The target is transmembrane protein 256 homolog.

Target sequence: MPLSPLLPRPKLKRNQAMNPRLWHKVAAISGIAALGLGTYGSHGFKPNDPTYKQVWQTASLYHLVHTAALLAAPLTKHPNIFGGLLTAGIMAFSGTCYVVAYLEDRSYSRLAPFGGFAFIGAWASLLF

Starting binder sequence: DEKKEMKKKLKNQQKQAKSILKAAEKIEKDADGDEDLEVIAYILYLIAYVLDLDASIQLAILN

Every structure and binding outcome described here is a computational prediction, not a measurement.

## Trial 1: Y42I and L53S

The starting design is our first reference, meaning the best design so far. Its Tyr42 rests against target Pro10, Leu12, Ala72 and Leu75, while its Leu53 grazes target Leu35. Following Y42I and L53S, the predicted complex is far less stable.

The variant has no reliable placement on the target. Losing the broad aromatic ring is a plausible cause, though the polar serine may contribute.

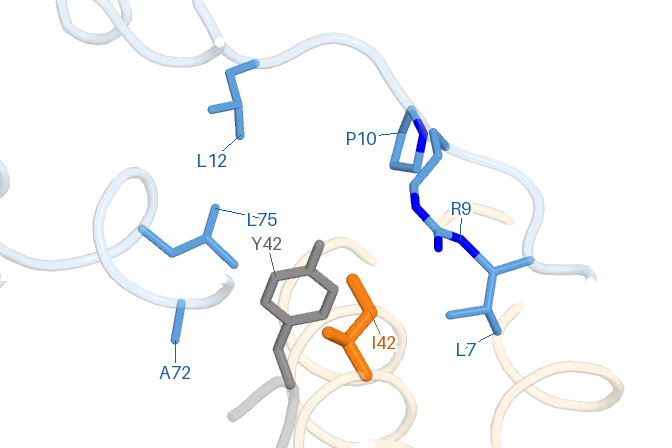
Y42I near target Pro10, Leu12, Ala72 and Leu75, with the old side chain gray, the new one orange and target residues blue. These views use one predicted model apiece and draw its polar contacts as dashes; some don't hold up in repeat predictions, and the text doesn't count them.

## Trial 2: L46I and L53F

Binder Leu46 lies against target Ala68 and Leu71, and binder Leu53 brushes target Leu35. L46I and L53F bring predicted binding down against the reference.

Ile46 keeps the same partners, while Phe53 finds no lasting contact. Isoleucine's branching near the backbone or phenylalanine's bulk may fit less well.

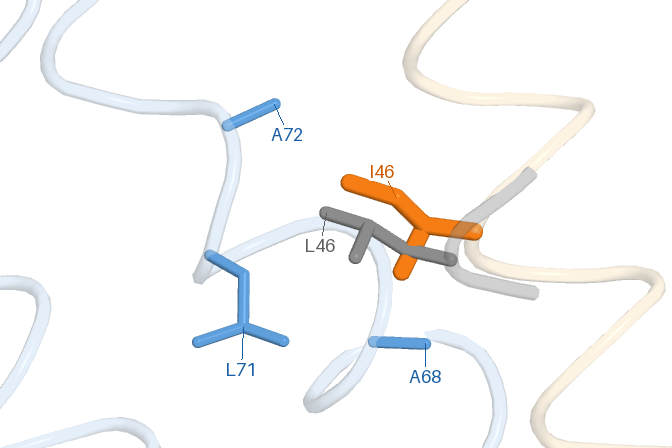
L46I with target Ala68, Leu71 and Ala72.

## Trial 3: Y49F and S56Y

Binder Tyr49 contacts target Ser4 and Leu7; binder Ser56 has no regular partner. The Y49F and S56Y variant is predicted to be a roughly equivalent binder, so the reference stays.

Phe49 meets target Leu3 and Leu7, and Tyr56 just reaches target Pro2. The hydroxyl at position 49 appears dispensable.

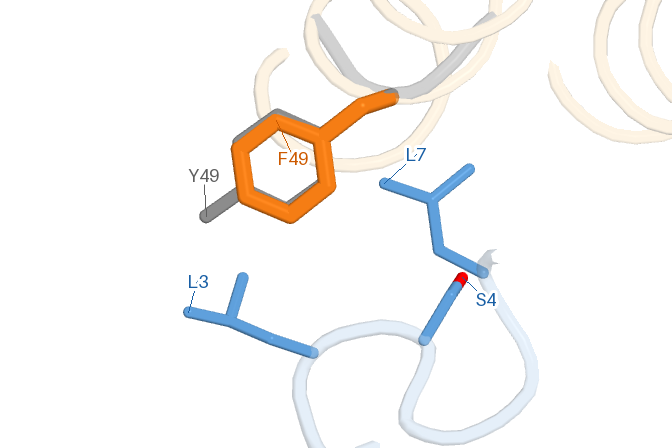
Y49F with target Leu3, Ser4 and Leu7.

## Trial 4: K9Y and Q13R

On the binder's first helix, Lys9 skims target Gln57 and Gln13 makes no consistent contact. After K9Y and Q13R, modelled binding moves upward, and this variant becomes the reference.

Tyr9 packs against target Gln57, while Arg13 lightly touches target Gln57, Leu61 and Leu64. Binder Ile47 also gains target Ala68. A ring plausibly offers a firmer surface than flexible lysine, but the two mutations cannot be credited separately.

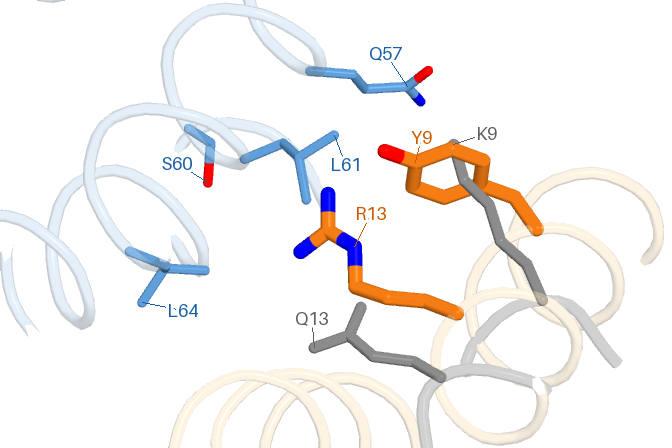
K9Y and Q13R with target Gln57, Ser60, Leu61 and Leu64.

## Trial 5: D36Y and E38Q

Binder Asp36 forms a salt bridge with target Lys77, whereas binder Glu38 has no steady partner. With D36Y and E38Q, predicted binding weakens.

Tyr36 hydrogen bonds to the backbone of target Leu126 instead. Binder Met6 gains target Ser42, but binder Ile43 loses target Phe82. Removing negative charge near a basic part of the target probably costs more than the new contacts return.

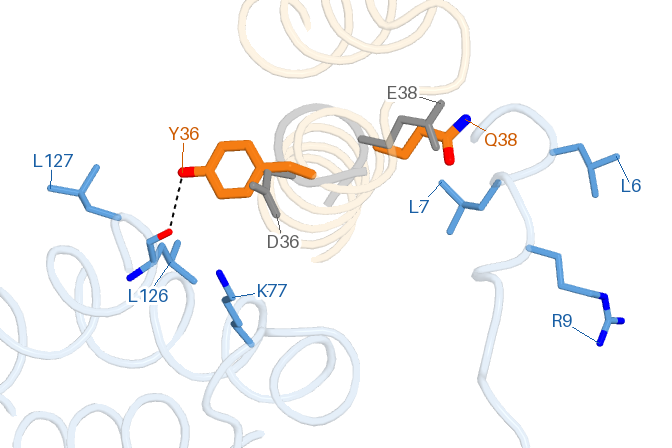
D36Y and E38Q with target Arg9, Lys77 and Leu126.

## Trial 6: I47Y and I61S

Binder Ile47 sits against target Val65, Ala68 and Trp123, and binder Ile61 against target His43. With I47Y and I61S, the binder is predicted to underperform the reference by a wide margin.

Tyr47 contacts target Val65 and Ala69 and hydrogen bonds to target Trp123; Ser61 hydrogen bonds to target His43. However, the binder shifts, and its Ile43, Asp54 and Leu62 lose target Ala69, Leu35 and His43, respectively. The larger ring may force this movement, and new hydrogen bonds need not repay disturbed packing.

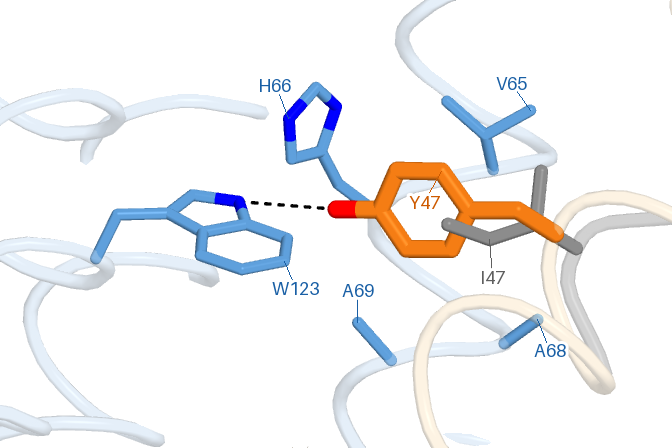
I47Y with target Val65, Ala68, Ala69 and Trp123.

## Trial 7: E35D and I61L

In the reference, Glu35 has no lasting target contact and Ile61 leans on target His43. Following E35D and I61L, the modelled complex is about equally stable, and neither mutation is kept.

Asp35 grazes target Arg14, and Leu61 still covers target His43. Both mutations preserve side-chain chemistry, which likely explains the similar result.

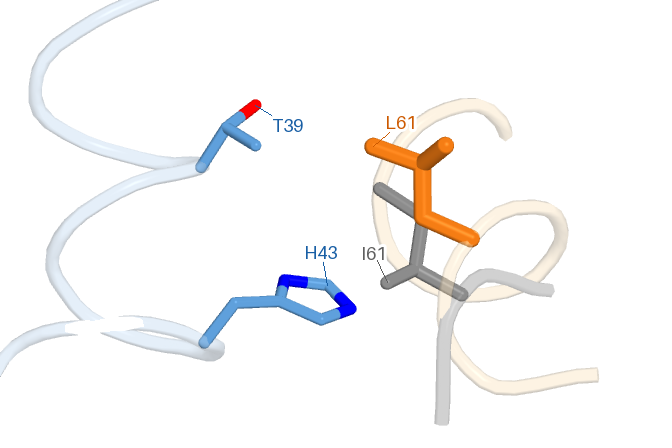
I61L with target Thr39 and His43.

## Trial 8: A41R and D54E

Binder Ala41 makes no regular contact, while binder Asp54 lies against target Leu35 and Leu64. A41R and D54E send predicted binding far below the reference.

Arg41 finds no partner and Glu54 keeps the same ones, but binder Leu46 loses target Leu71 and binder Ile47 loses target Ala68. Either longer side chain might disturb how the second helix sits.

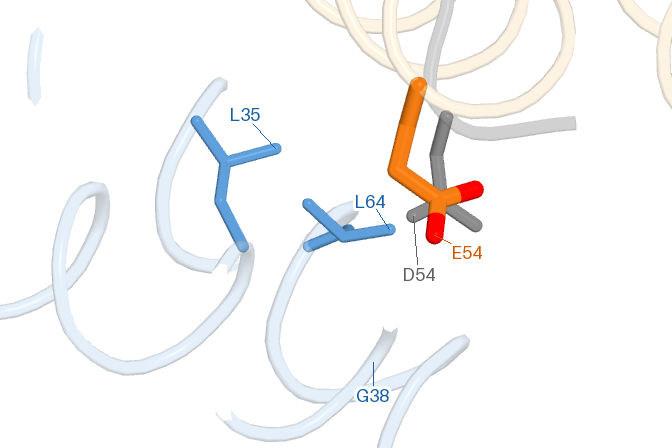
D54E with target Leu35, Gly38 and Leu64.

## Trial 9: E28L and E38G

Neither Glu28 nor Glu38 of the binder engages the target consistently. For the E28L and E38G variant, the computed verdict is a comparable binder, and the reference is unchanged.

Leu28 settles against target Pro10, and Gly38 brushes target Pro10 and Leu12. The added packing may matter little, or glycine's tendency to loosen helices may offset it.

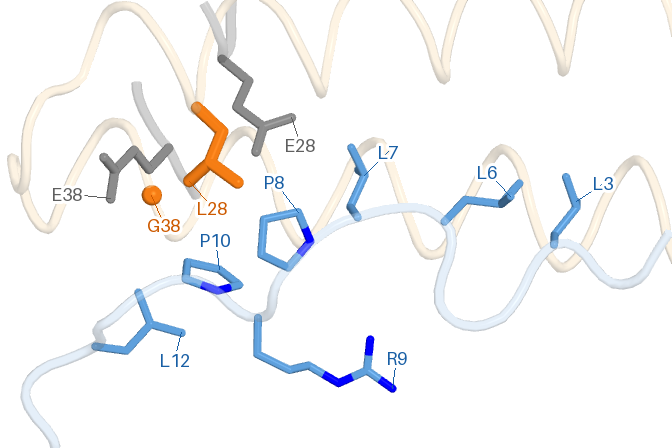
E28L and E38G with target Pro8, Arg9, Pro10 and Leu12.

## Trial 10: Y9Q and I43R

Binder Tyr9 contacts target Gln57, and binder Ile43 nestles among target Ala69, Ala72, Phe82, Trp123 and Leu126. After Y9Q and I43R, modelled binding moves sharply downward.

No dependable arrangement of the complex emerges. Placing charged arginine in a hydrophobic pocket is the likeliest problem, although the ring at position 9 is lost too.

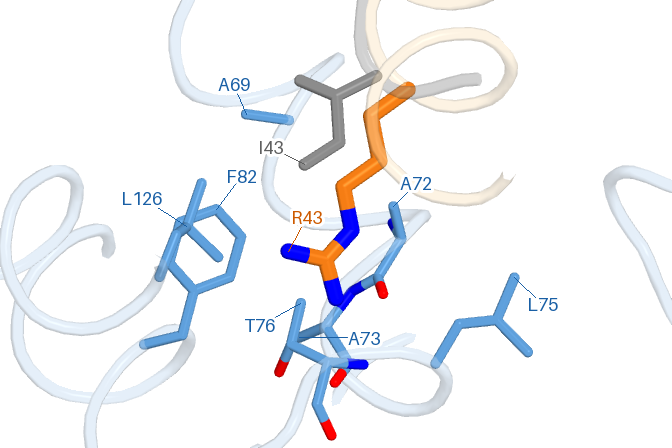
I43R laid onto the earlier design's pose, with target Ala69, Ala72, Phe82 and Leu126.

## Trial 11: Y9F and V50L

Binder Tyr9 rests on target Gln57, and binder Val50 on target Leu64 and Ala68. With Y9F and V50L, predicted binding improves, and both mutations enter the reference.

Phe9 keeps its partner without a hydroxyl. Leu50 retains valine's contacts and also reaches target Thr67, suggesting that it fills spare room, though its effect is not isolated.

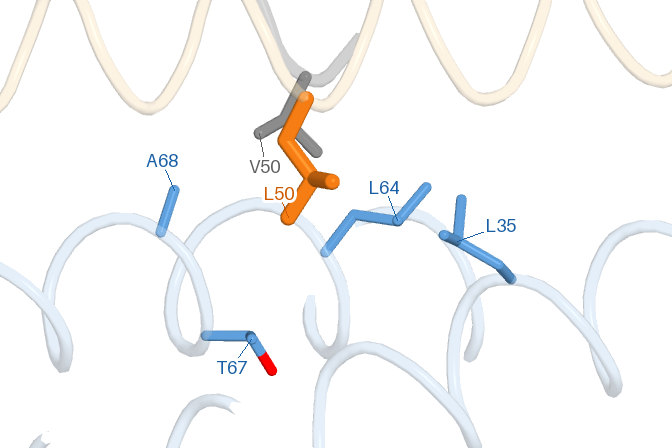
V50L with target Leu35, Leu64, Thr67 and Ala68.

## Trial 12: E35L and E38L

Binder Glu35 now lies against target Lys13, while binder Glu38 lacks a steady partner. Carrying E35L and E38L, the binder is expected to perform far worse than the reference.

Neither leucine makes a lasting target contact. The small change in contacts hardly explains so large a drop; trading acids for unpartnered hydrophobic groups near a basic loop may contribute.

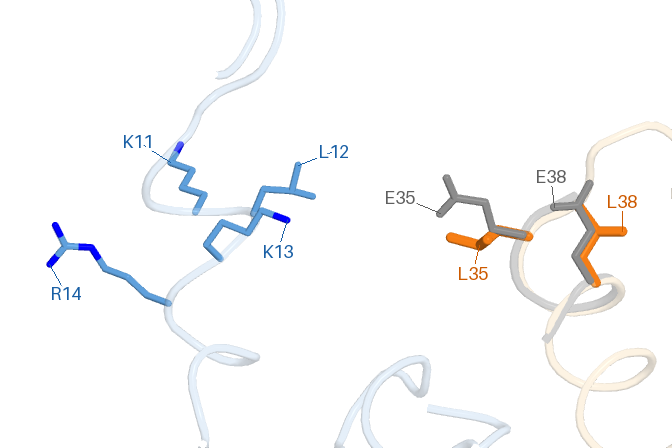
E35L and E38L with target Lys11, Leu12, Lys13 and Arg14.

## Trial 13: E2D and E35Y

Binder Glu2 has no regular contact, and binder Glu35 touches target Lys13. Following E2D and E35Y, the predicted complex is about as stable as the reference, which stays in place.

Asp2 remains unengaged. Tyr35 meets target Leu12 and hydrogen bonds to the backbones of target Lys13 and Leu75, but binder Ile43 loses target Phe82. These changes may cancel, and charge at position 35 does not seem essential.

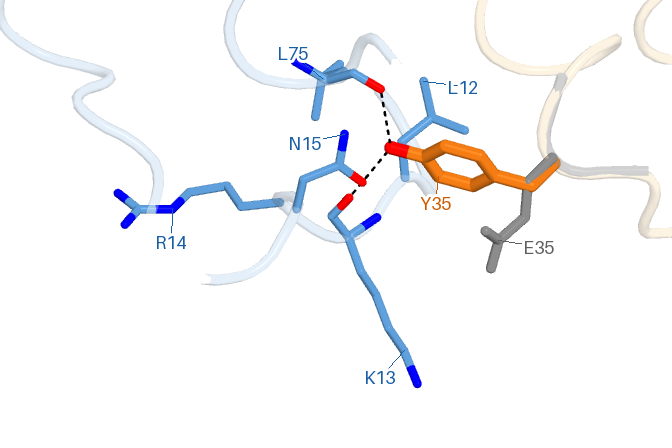
E35Y with target Leu12, Lys13, Arg14 and Leu75.

## Trial 14: R13L and Y45H

Binder Arg13 only skims target Leu61, and binder Tyr45 has no persistent contact. R13L and Y45H take computed binding steeply down from the reference.

Leu13 still skims that leucine, and His45 lightly touches target Ser4 through Leu7. Binder Ile47 gains target Trp123, but binder Leu50 and Leu51 lose target Thr67 and Leu64, respectively. The damage may be indirect, since neither mutated residue contacts the target closely.

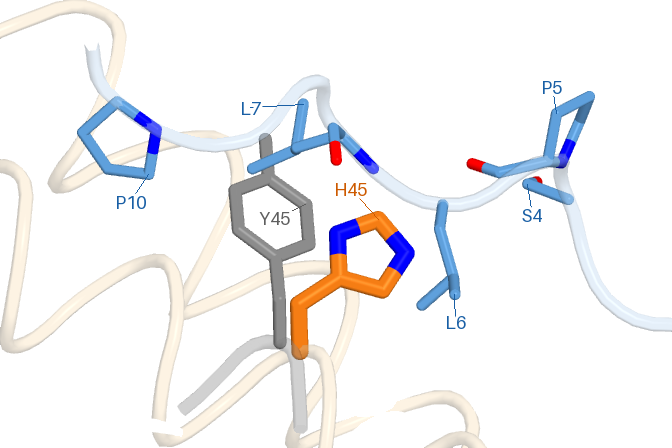
Y45H with target Ser4, Pro5, Leu6 and Leu7.

## Trial 15: L46N and Q58N

Binder Leu46 contacts target Ala68 and Leu71. Binder Gln58 lies against target Thr39, Ser42 and His43, hydrogen bonding to that serine and to the backbone of target Gly38. The L46N and Q58N variant is predicted to be an improved binder and becomes the reference.

Asn46 stays against target Ala68 and hydrogen bonds to its backbone. Asn58 keeps glutamine's packing partners but now hydrogen bonds to target Thr39 and His43, with a backbone hydrogen bond to that histidine as well. Target Leu35 exchanges binder Asp54 for Leu50. The short amides may place their polar groups well, although either mutation could carry the gain.

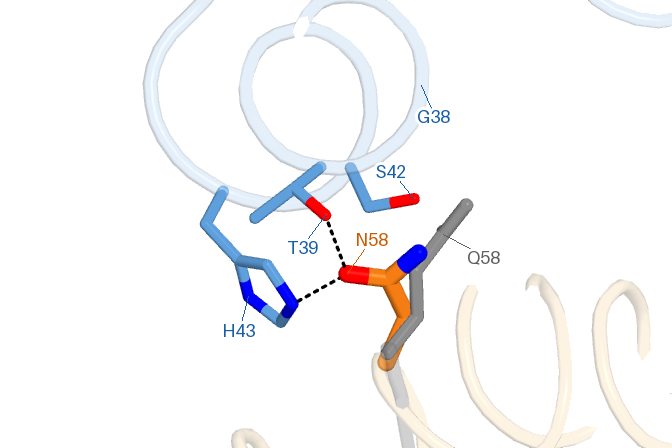
Q58N with target Gly38, Thr39, Ser42 and His43.

## Trial 16: F9L and I47F

Binder Phe9 covers target Gln57, and binder Ile47 sits on target Val65 and Ala68. After F9L and I47F, modelled binding moves far below the reference.

Leu9 scarcely reaches the glutamine, and Phe47 contacts target Leu61, Leu64 and Val65. Although binder Asn46 gains target Leu71, binder Ile43 loses target Phe82, and binder Leu50 loses target Leu35 and Leu64. As with tyrosine, a ring at position 47 seems to displace neighboring contacts.

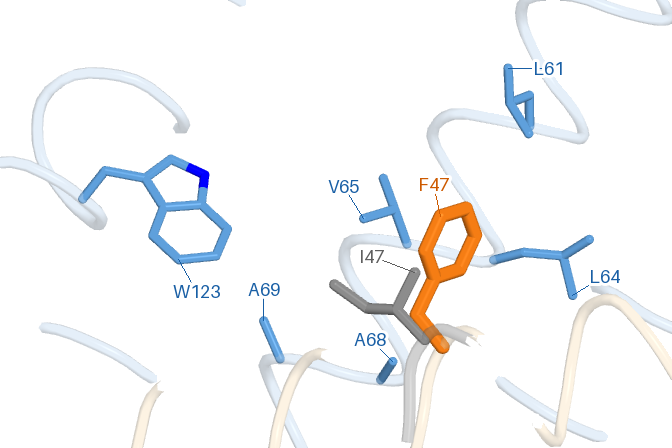
I47F with target Leu61, Leu64, Val65 and Ala68.

## Trial 17: L51Y and N58Q

Binder Leu51 rests on target Leu61, Leu64 and Val65, while binder Asn58 hydrogen bonds to target Thr39 and His43. With L51Y and N58Q, predicted binding weakens greatly.

Tyr51 loses target Leu64, and binder Leu50 loses target Leu35 and Leu64. Gln58 returns to bonding with target Gly38 and Ser42, keeping the backbone bond to target His43. Both crowding by the ring and the altered hydrogen bonds could contribute.

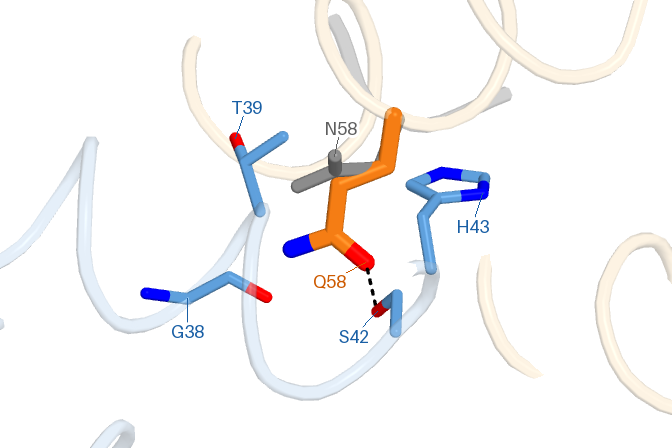
N58Q with target Gly38, Thr39, Ser42 and His43.

## What the target wants from a binder

The best design comes from trial 15 and is predicted to bind far better than the start. Its net mutations are K9F, Q13R, L46N, V50L and Q58N.

Final binder sequence: DEKKEMKKFLKNRQKQAKSILKAAEKIEKDADGDEDLEVIAYILYNIAYLLDLDASINLAILN

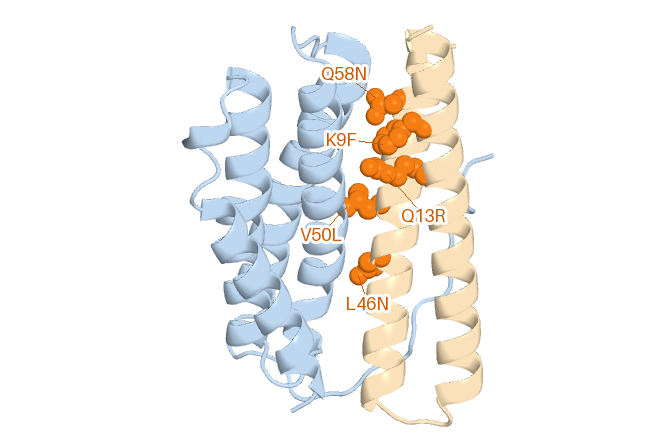
The final complex, with the target pale blue, the binder pale orange and side chains that differ from the start as orange spheres.

The predictions favor an aliphatic core along the binder's second helix. Ile43 fits among target Ala69, Ala72, Phe82 and Trp123, while binder Ile47, Leu50 and Leu51 cover the target helix from Leu61 to Ala68. Aromatic rings are favored around this core: at binder position 42 against target Pro10, Ala72 and Leu75, and at position 9 against target Gln57. Either tyrosine or phenylalanine serves at position 49.

The favored polar groups are short. Binder Asn46 bonds to the backbone of target Ala68, binder Asn58 to target Thr39 and His43, and binder Asp36 pairs with target Arg14 and Lys77. Near the binder's end, hydrophobic Ile61 and Leu62 cover target His43.

Because mutations come in pairs, individual preferences remain inferences. With that caution, the predictions argue against charge at binder position 43, rings at 47 or 51, a smaller side chain at 42, and leucines at both 35 and 38. They also favor leaving Arg13, Ala41, Tyr45 and Asp54 in place, since even conservative or peripheral changes can accompany a loss of core packing.